Client: What is the target, and where does the binder sit?

Consultant: It is a Bacteroidales protein with an NADPH-dependent FMN reductase-like domain. The binder, a nanobody, covers a site formed by helices, strands and adjoining loops.

Client: Here are the sequences, numbered sequentially along each chain, with no antibody numbering scheme.

Target: MKIVILTGSPRKKGNSNYLAEQFAKGANNAGHEVFVFDCVKQKVGGCLACDFCEMNGPCSQKDDFTNILRPQLETADMIVLVSPIYYYGLSSQLKAVIDRFYALNGSMRNKKSALLVTMADTNNATAFSAVDYYHALGRYLGWKNVGEVIGKGLWGKADALGSPAANNAYELGKSL

Starting nanobody: EVQLVESGGGLVQAGGSLRLSCVASGITIESRMMAWYRQPPGNERDWVATIFESNALYADSVKGRFTVSRDNAKNTLYLQMNSLEPEDTATYYCWDYDNYIWGQGTLVTVSS

Structure prediction before any mutation:
Amino acid sequence: MKIVILTGSPRKKGNSNYLAEQFAKGANNAGHEVFVFDCVKQKVGGCLACDFCEMNGPCSQKDDFTNILRPQLETADMIVLVSPIYYYGLSSQLKAVIDRFYALNGSMRNKKSALLVTMADTNNATAFSAVDYYHALGRYLGWKNVGEVIGKGLWGKADALGSPAANNAYELGKSL
Amino acid sequence: EVQLVESGGGLVQAGGSLRLSCVASGITIESRMMAWYRQPPGNERDWVATIFESNALYADSVKGRFTVSRDNAKNTLYLQMNSLEPEDTATYYCWDYDNYIWGQGTLVTVSS
């Protein structure tokens, strides 16, 4: 199947991006096509609420969402959301990309999904609001949630290397 | 060593009920974030429910029919499944968010 991974970490070598790499490695080893979109590096504006697309048409913004990501989303079988936990939620850069789904709302329905998040905190309570948000998003879009990885206690660069969370991300991708 | 052992699966007619159990050892389940997933034959696993402290979240396909709960004295997580449908046929797994551990699963078969 075709898998689109959306990464929202401002740190290219951040722990959440390492989870994404491990997931992608596992999915590739299972014979899946993986496309990775860096929501921070790419130029994506937030939704302008202009309604030009009427939820199912061209977006008025001709940025990397429209020109690079949208074609990949339209053919994707699975969406993977990857982010550090910032202030109890997903990164703002990932959320801006999510808001842009409005232009292809129908095409985003009924896909498979997974969530990979990282945090410095060791208490799952810190991630709960982000997990709840992901569940609500999936309910609205009819997504089939196949797994969630919460990498906790990851506060330094490279802490995810060889971690249980990284191994679990790999196995999740491999299991598809 | 952390272990999760699911039980209570079986064959049931559509409209029937089952209660699944997940007995934990090596951890204390009280207030812990845990989930139920299911894997239909030939498909990927699919999230069913998450419990954290006193809060529970459910997939739309099971909301109103399934209830996740726990008994701290027995260190056991439960999934009460009512109004079962053939689409509920799957192997059911409990999941521990802290240790990234699955149980071995318990098979539920719902006949029409």

Consultant: All the structures and effects I describe are predicted by a structural model, so they are plausible but unconfirmed by measurement. Each step is compared with the parent sequence, meaning the best design so far.

Client: The first replacement is Y97V, in CDR3. What happens?

Consultant: Computed binding goes down sharply. The binder's Tyr97 hydrogen-bonds to the target's Glu148 and lies against it and Ile150. With valine, the model cannot place the binder reliably. The shorter side chain probably lacks the reach, and it has no hydroxyl to offer.

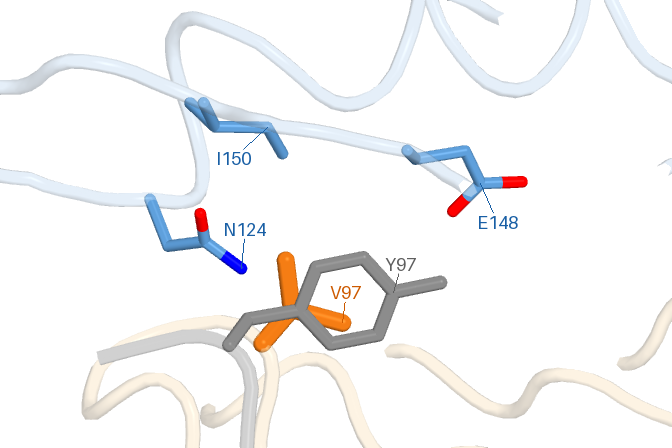
Y97V near target Asn124, Glu148 and Ile150, with the old side chain gray, the new one orange and target residues blue. Each close-up shows one of several predicted models, with close polar atoms joined by dashes; the text follows the consensus of the predictions, so the two can differ.

Client: What about N55R, in CDR2?

Consultant: Computed binding goes up, and this becomes the parent sequence. The binder's Asn55 only grazes the target's Phe128, whereas arginine rests against it. A long, positively charged side chain can suit an aromatic ring, which may explain the gain.

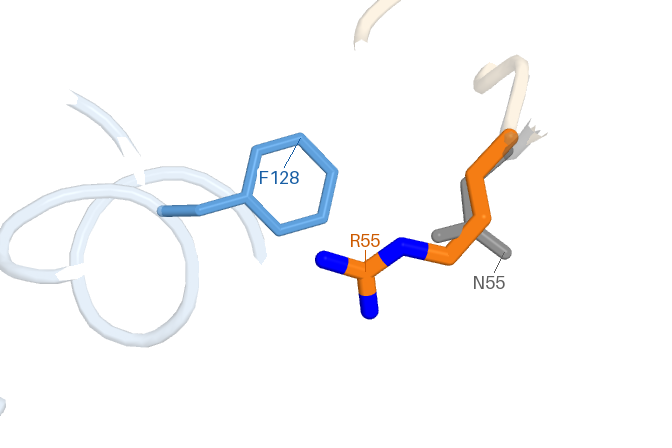
N55R beside target Phe128.

Client: And Y100M, in CDR3?

Consultant: It sends computed binding down. The binder's Tyr100 hydrogen-bonds to the backbone of target Ile150 and nestles among Ile150, Pro164, Ala165 and Asn168. The methionine version yields no dependable structure, so I cannot describe its contacts.

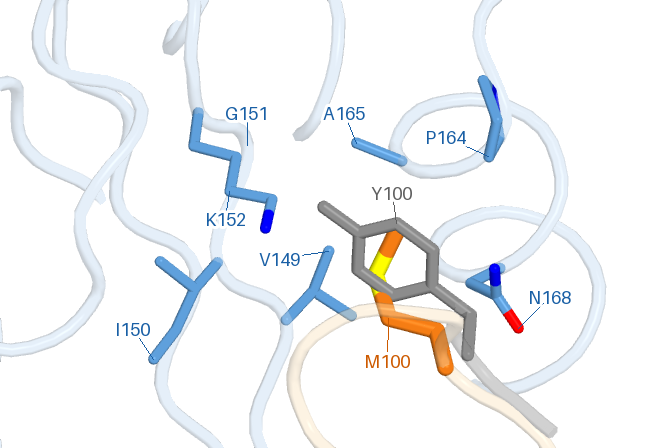
Y100M with target Ile150, Pro164, Ala165 and Asn168.

Client: How does L57D, in CDR2, fare?

Consultant: Computed binding goes up by a large margin, and the replacement is carried forward. The binder's Leu57 touches the target's Phe128, Asp132 and His135. Aspartate instead hydrogen-bonds to His135 and forms a salt bridge with target Arg139, while the backbone of binder Tyr58 gains a hydrogen bond to that arginine.

Like charges also come close: binder Asp57 to target Asp132, and binder Lys63 to target Arg139. The new polar bonds apparently outweigh that repulsion.

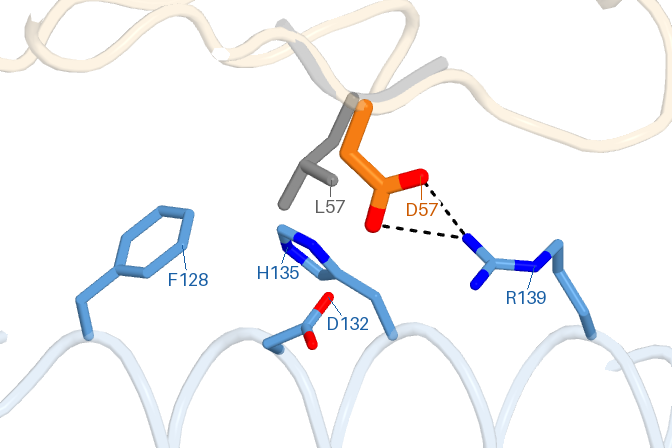
L57D among target Phe128, Asp132, His135 and Arg139.

Client: What does Y100M do in this parent sequence?

Consultant: Again computed binding goes down, though now there is a structure to read. Methionine keeps contact with target Pro164, Ala165 and Asn168, and its backbone hydrogen-bonds to Asn168. But tyrosine's bond and contact with target Ile150 disappear, and binder Met33 loses touch with Ile150 too. Filling part of the space seems insufficient.

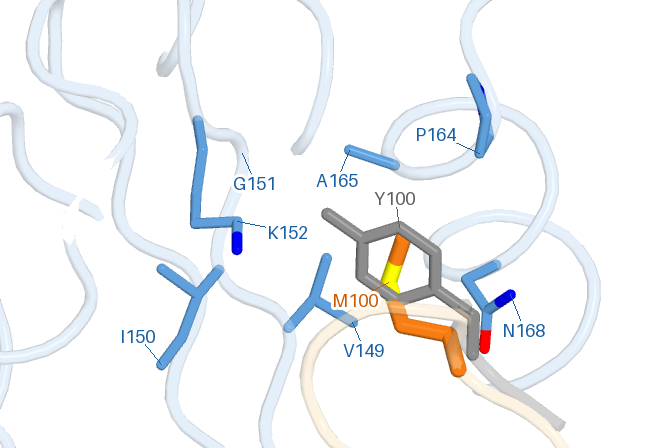
Y100M beside target Ile150, Pro164, Ala165 and Asn168.

Client: Next is Y97R.

Consultant: Down goes computed binding, and steeply. The binder's Tyr97 engages target Glu148 and Ile150, and here its backbone also bonds to Lys152. Arginine might in principle pair with the glutamate, but no reliable arrangement emerges. Length and opposite charge appear not to substitute for the ring and hydroxyl.

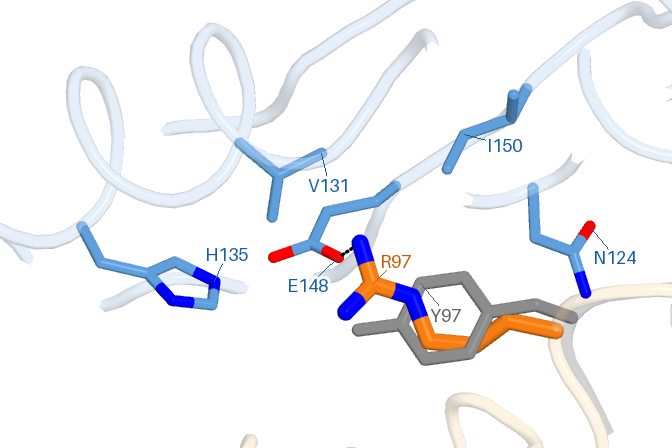
Y97R near target Asn124, His135, Glu148 and Ile150.

Client: This step combines F52Y, E53D and S54T in CDR2.

Consultant: Together they make computed binding go up, and all three enter the parent sequence. The binder's Phe52 lies against target Asn124, Ala125 and Phe128. Tyrosine keeps Phe128, shifts toward Val131 and Asp132, and hydrogen-bonds to Asp132 and His135.

Binder Asp53 touches Phe128, where glutamate has no lasting contact, and position 54 makes none before or after. Binder Arg55 leaves Phe128 and now forms a salt bridge with target Asp132. The added hydroxyl is a tempting explanation, but this step cannot apportion the credit.

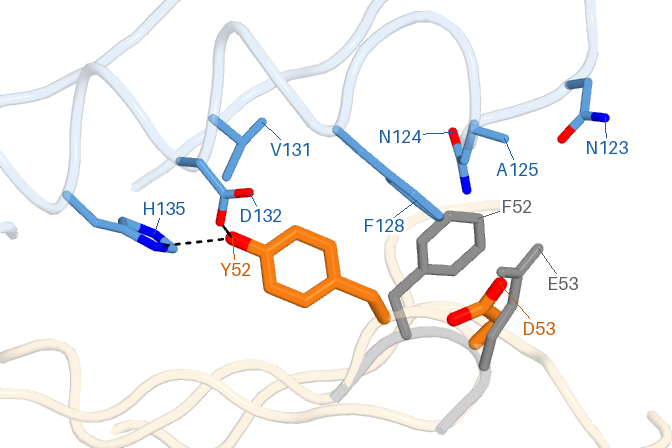
F52Y and E53D with target Ala125, Phe128, Val131, Asp132 and His135.

Client: What comes of R55M?

Consultant: Computed binding goes far down. Methionine trades the salt bridge with target Asp132 for contact with Phe128. Binder Tyr52 moves toward target Ala125, losing Val131 and its bond to Asp132, and binder Met33 loses Phe128. Arginine may therefore help position its neighbours as well as supply a charge.

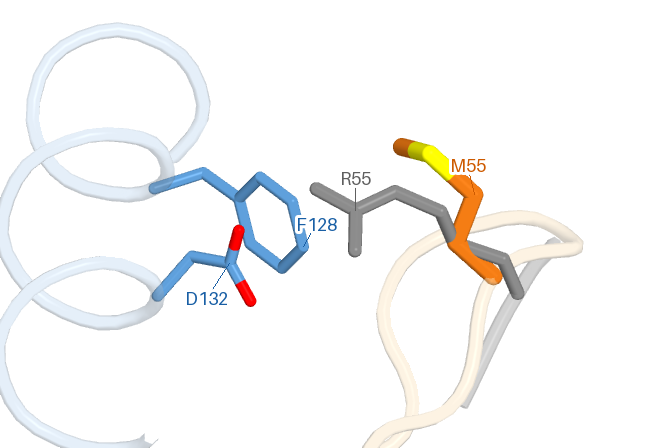
R55M beside target Phe128 and Asp132.

Client: And D57T?

Consultant: With threonine, computed binding goes down. It keeps the hydrogen bond to target His135 and removes the like charge near Asp132, but gives up the salt bridge to Arg139. Binder Tyr52 also exchanges its bonds with Asp132 and His135 for one to the backbone of target Ala125. The negative charge seems worth its cost here.

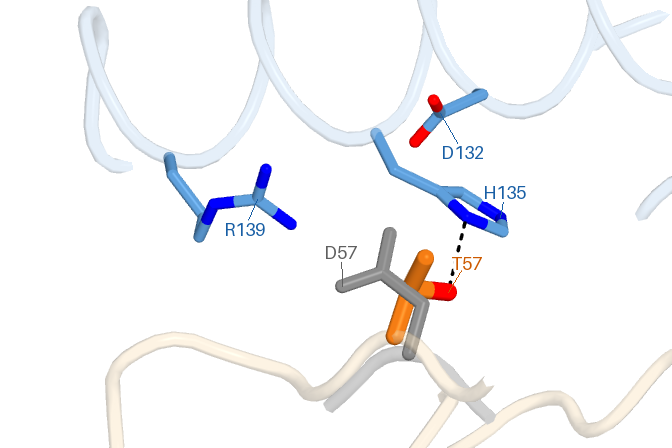
D57T with target Asp132, His135 and Arg139.

Client: What is the effect of D98G, in CDR3?

Consultant: It is a large one: computed binding goes down. The binder's Asp98 hydrogen-bonds to target Asn124 and forms a salt bridge with Lys152. Glycine, having no side chain, merely brushes the lysine. Losing those bonds is the likely cause, and glycine may also loosen the loop.

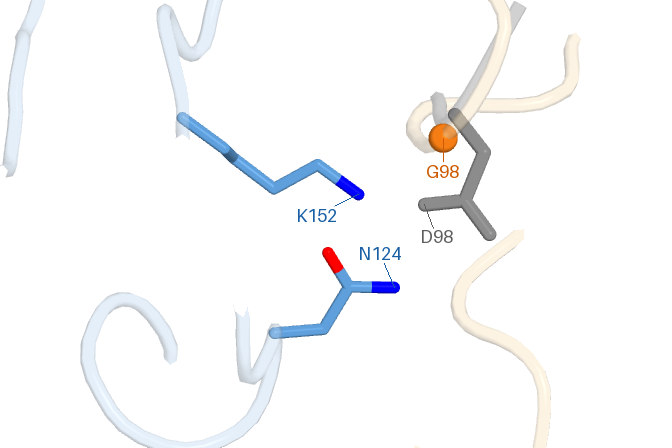
D98G near target Asn124 and Lys152.

Client: How about Y52L?

Consultant: Computed binding goes down a long way. Leucine touches target Ala125 and Phe128, but lacks tyrosine's contact with Val131 and its hydrogen bonds to Asp132 and His135. This single replacement suggests that Tyr52 matters in its own right, though it does not separate the ring's contribution from the hydroxyl's.

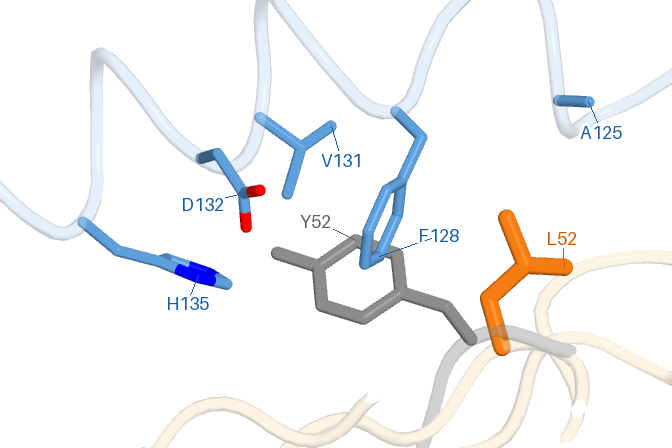
Y52L among target Ala125, Phe128, Val131, Asp132 and His135.

Client: Now take D53S, R55N and D57V together.

Consultant: The combination drives computed binding down heavily. Binder Ser53 and Asn55 have no persistent partners, so their predecessors' contact with target Phe128 and salt bridge with Asp132 vanish. Binder Val57 leans on target His135, without aspartate's bonds to it and Arg139. Binder Tyr52 and Tyr58 also lose their bonds to Asp132 and Arg139, respectively. Much of the polar network goes at once, so no single replacement can be blamed.

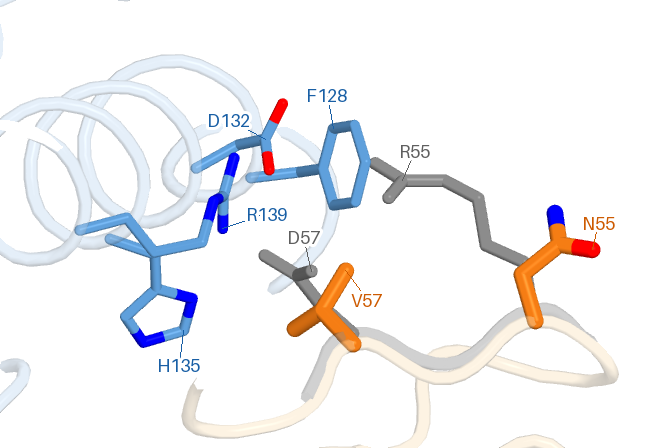
D57V and R55N with target Phe128, Asp132, His135 and Arg139.

Client: What does W95Y, at the base of CDR3, do?

Consultant: Computed binding stays about level, and the parent sequence keeps tryptophan. The binder's Trp95 only skims target Glu148 and Asn168. Tyrosine adds a hydrogen bond to the backbone of Glu148, and binder Tyr37 gains contact with target Val146. The contacts do not explain why these additions bring no benefit.

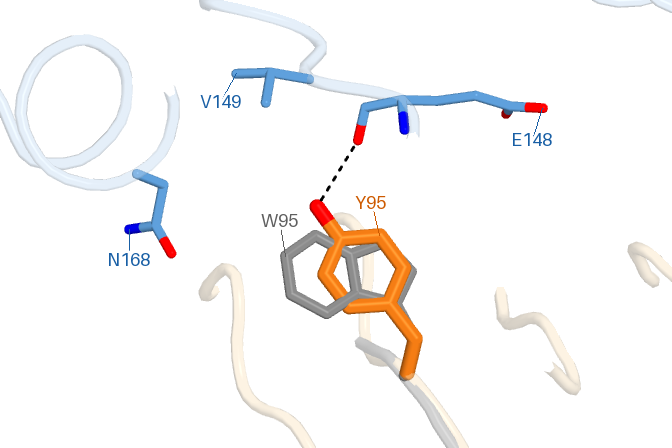
W95Y near target Glu148, Val149 and Asn168.

Client: And R55A?

Consultant: Alanine takes computed binding down. It makes no lasting contact, so the salt bridge with target Asp132 is lost, along with binder Tyr52's bond to that residue. Methionine removes the same bonds, which points to a role for the positive charge. Its larger drop may reflect the further contacts it disturbs.

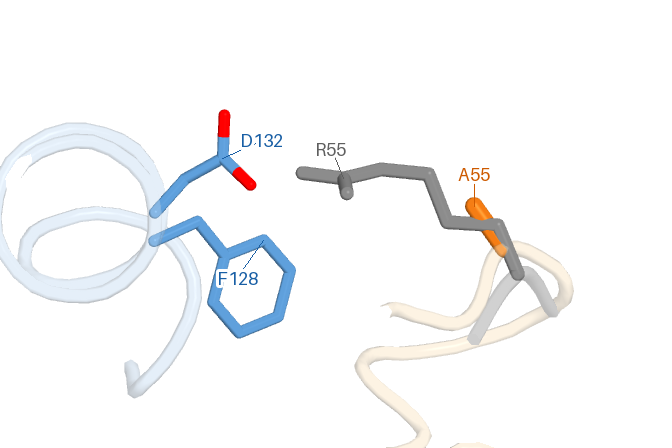
R55A beside target Phe128 and Asp132.

Client: What happens with Y52I, D53W and D57L?

Consultant: Computed binding goes down drastically. The outgoing binder residues engage target Phe128, Val131, Asp132, His135 and Arg139, and with their hydrophobic substitutes the model settles on no trustworthy complex. Lost polar bonds or tryptophan's bulk could be responsible, but the effects cannot be separated.

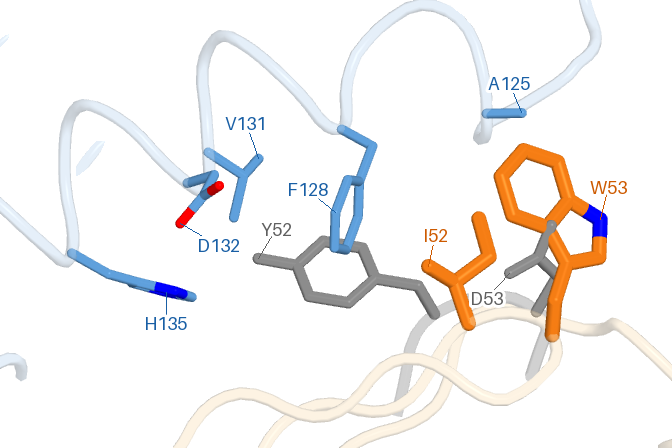
Y52I and D53W with target Phe128, Val131, Asp132 and His135.

Client: How does Y97S compare?

Consultant: Here computed binding goes down markedly. Serine has a hydroxyl, but it only brushes target Asn124 and Ile150, and tyrosine's bond to Glu148 is gone. Taken with valine and arginine, this suggests that the position needs a broad ring holding a hydroxyl at the proper distance.

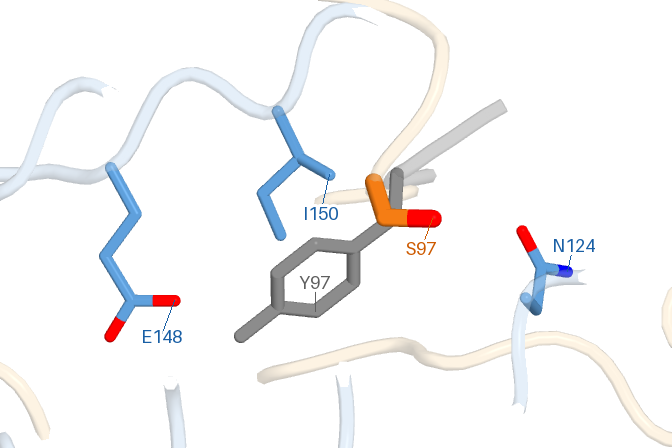
Y97S near target Asn124, Glu148 and Ile150.

Client: What about Y100V?

Consultant: That replacement brings computed binding down. Valine holds no stable contact, where tyrosine bonds to the backbone of target Ile150 and also touches Pro164, Ala165 and Asn168. Valine and methionine both fail to keep the link to Ile150, which may be their shared weakness.

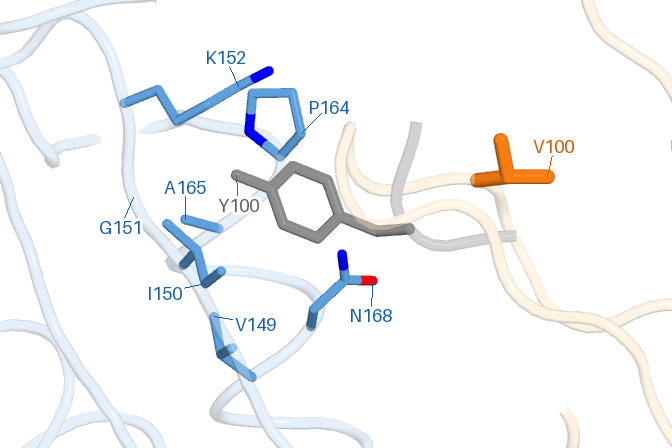
Y100V with target Ile150, Pro164, Ala165 and Asn168.

Client: And the combination of D57Q, Y58W and Y100L?

Consultant: Computed binding goes down substantially. Binder Gln57 hydrogen-bonds to target Asp132 and His135 but lacks the salt bridge to Arg139. Binder Trp58 only grazes that arginine, losing Tyr58's backbone bond. Binder Leu100 keeps target Pro164 and Ala165 but drops Ile150 and Asn168.

Elsewhere, binder Met33 and Tyr52 lose some contacts, while Tyr37 and Thr50 gain some. The losses echo the single replacements at positions 57 and 100, but each one's share is unknown.

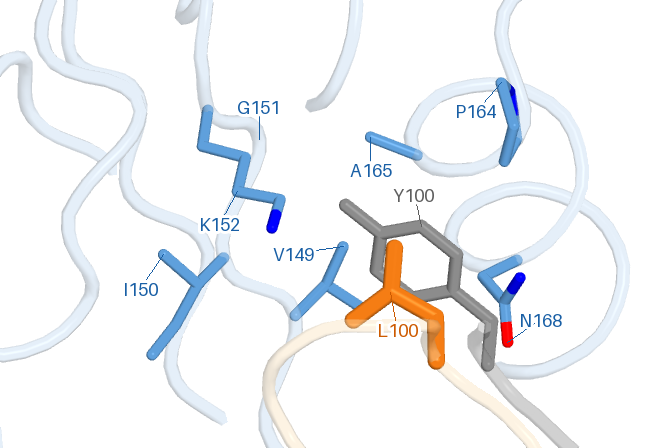
Y100L beside target Ile150, Pro164, Ala165 and Asn168.

Client: Which design is best overall?

Consultant: The one carrying F52Y, E53D, S54T, N55R and L57D, all in CDR2. Its computed binding is far above that of the starting nanobody, and its interface is predicted with confidence.

Final nanobody: EVQLVESGGGLVQAGGSLRLSCVASGITIESRMMAWYRQPPGNERDWVATIYDTRADYADSVKGRFTVSRDNAKNTLYLQMNSLEPEDTATYYCWDYDNYIWGQGTLVTVSS

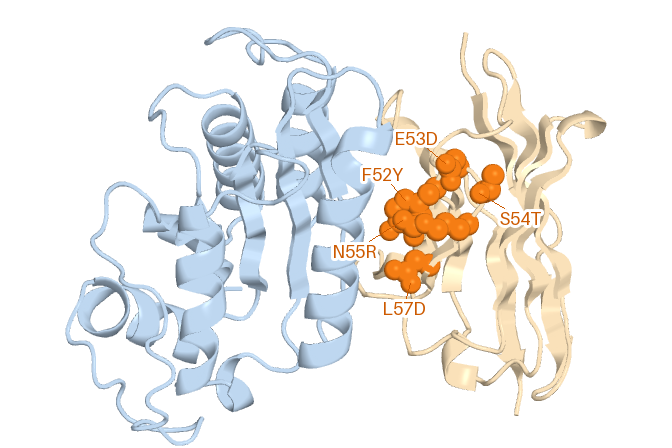
The whole final complex, with the target pale blue, the binder pale orange and side chains that differ from the start as orange spheres.

Client: So what does this target want from a binder?

Consultant: Along the helix bearing target Phe128, Asp132, His135 and Arg139, the predictions favor a CDR2 that combines aromatic contact with well-placed polar groups. That means tyrosine at binder position 52 to bond with Asp132 and His135, arginine at 55 to pair with Asp132, and aspartate at 57 to reach His135 and Arg139. Binder Asp53 and Thr54 are never varied alone, so their value is uncertain.

In CDR3, they favor tyrosines at 97 and 100 against the target strand containing Glu148 and Ile150, with aspartate at 98 facing Asn124 and Lys152. Position 95 accepts tryptophan or tyrosine about equally.

Other contacts come from binder Met33 near target Phe128 and Val131, and from the framework, including binder Glu44 pairing with target Lys112 and binder Trp47 making a backbone bond with target Asn145. No step tests their preferences.

The predictions argue against non-aromatic substitutes for the tyrosines at 52, 97 and 100, and against removing the charges at 55, 57 or 98. Hydrophobic contact alone appears a poor trade for the bonds those side chains make.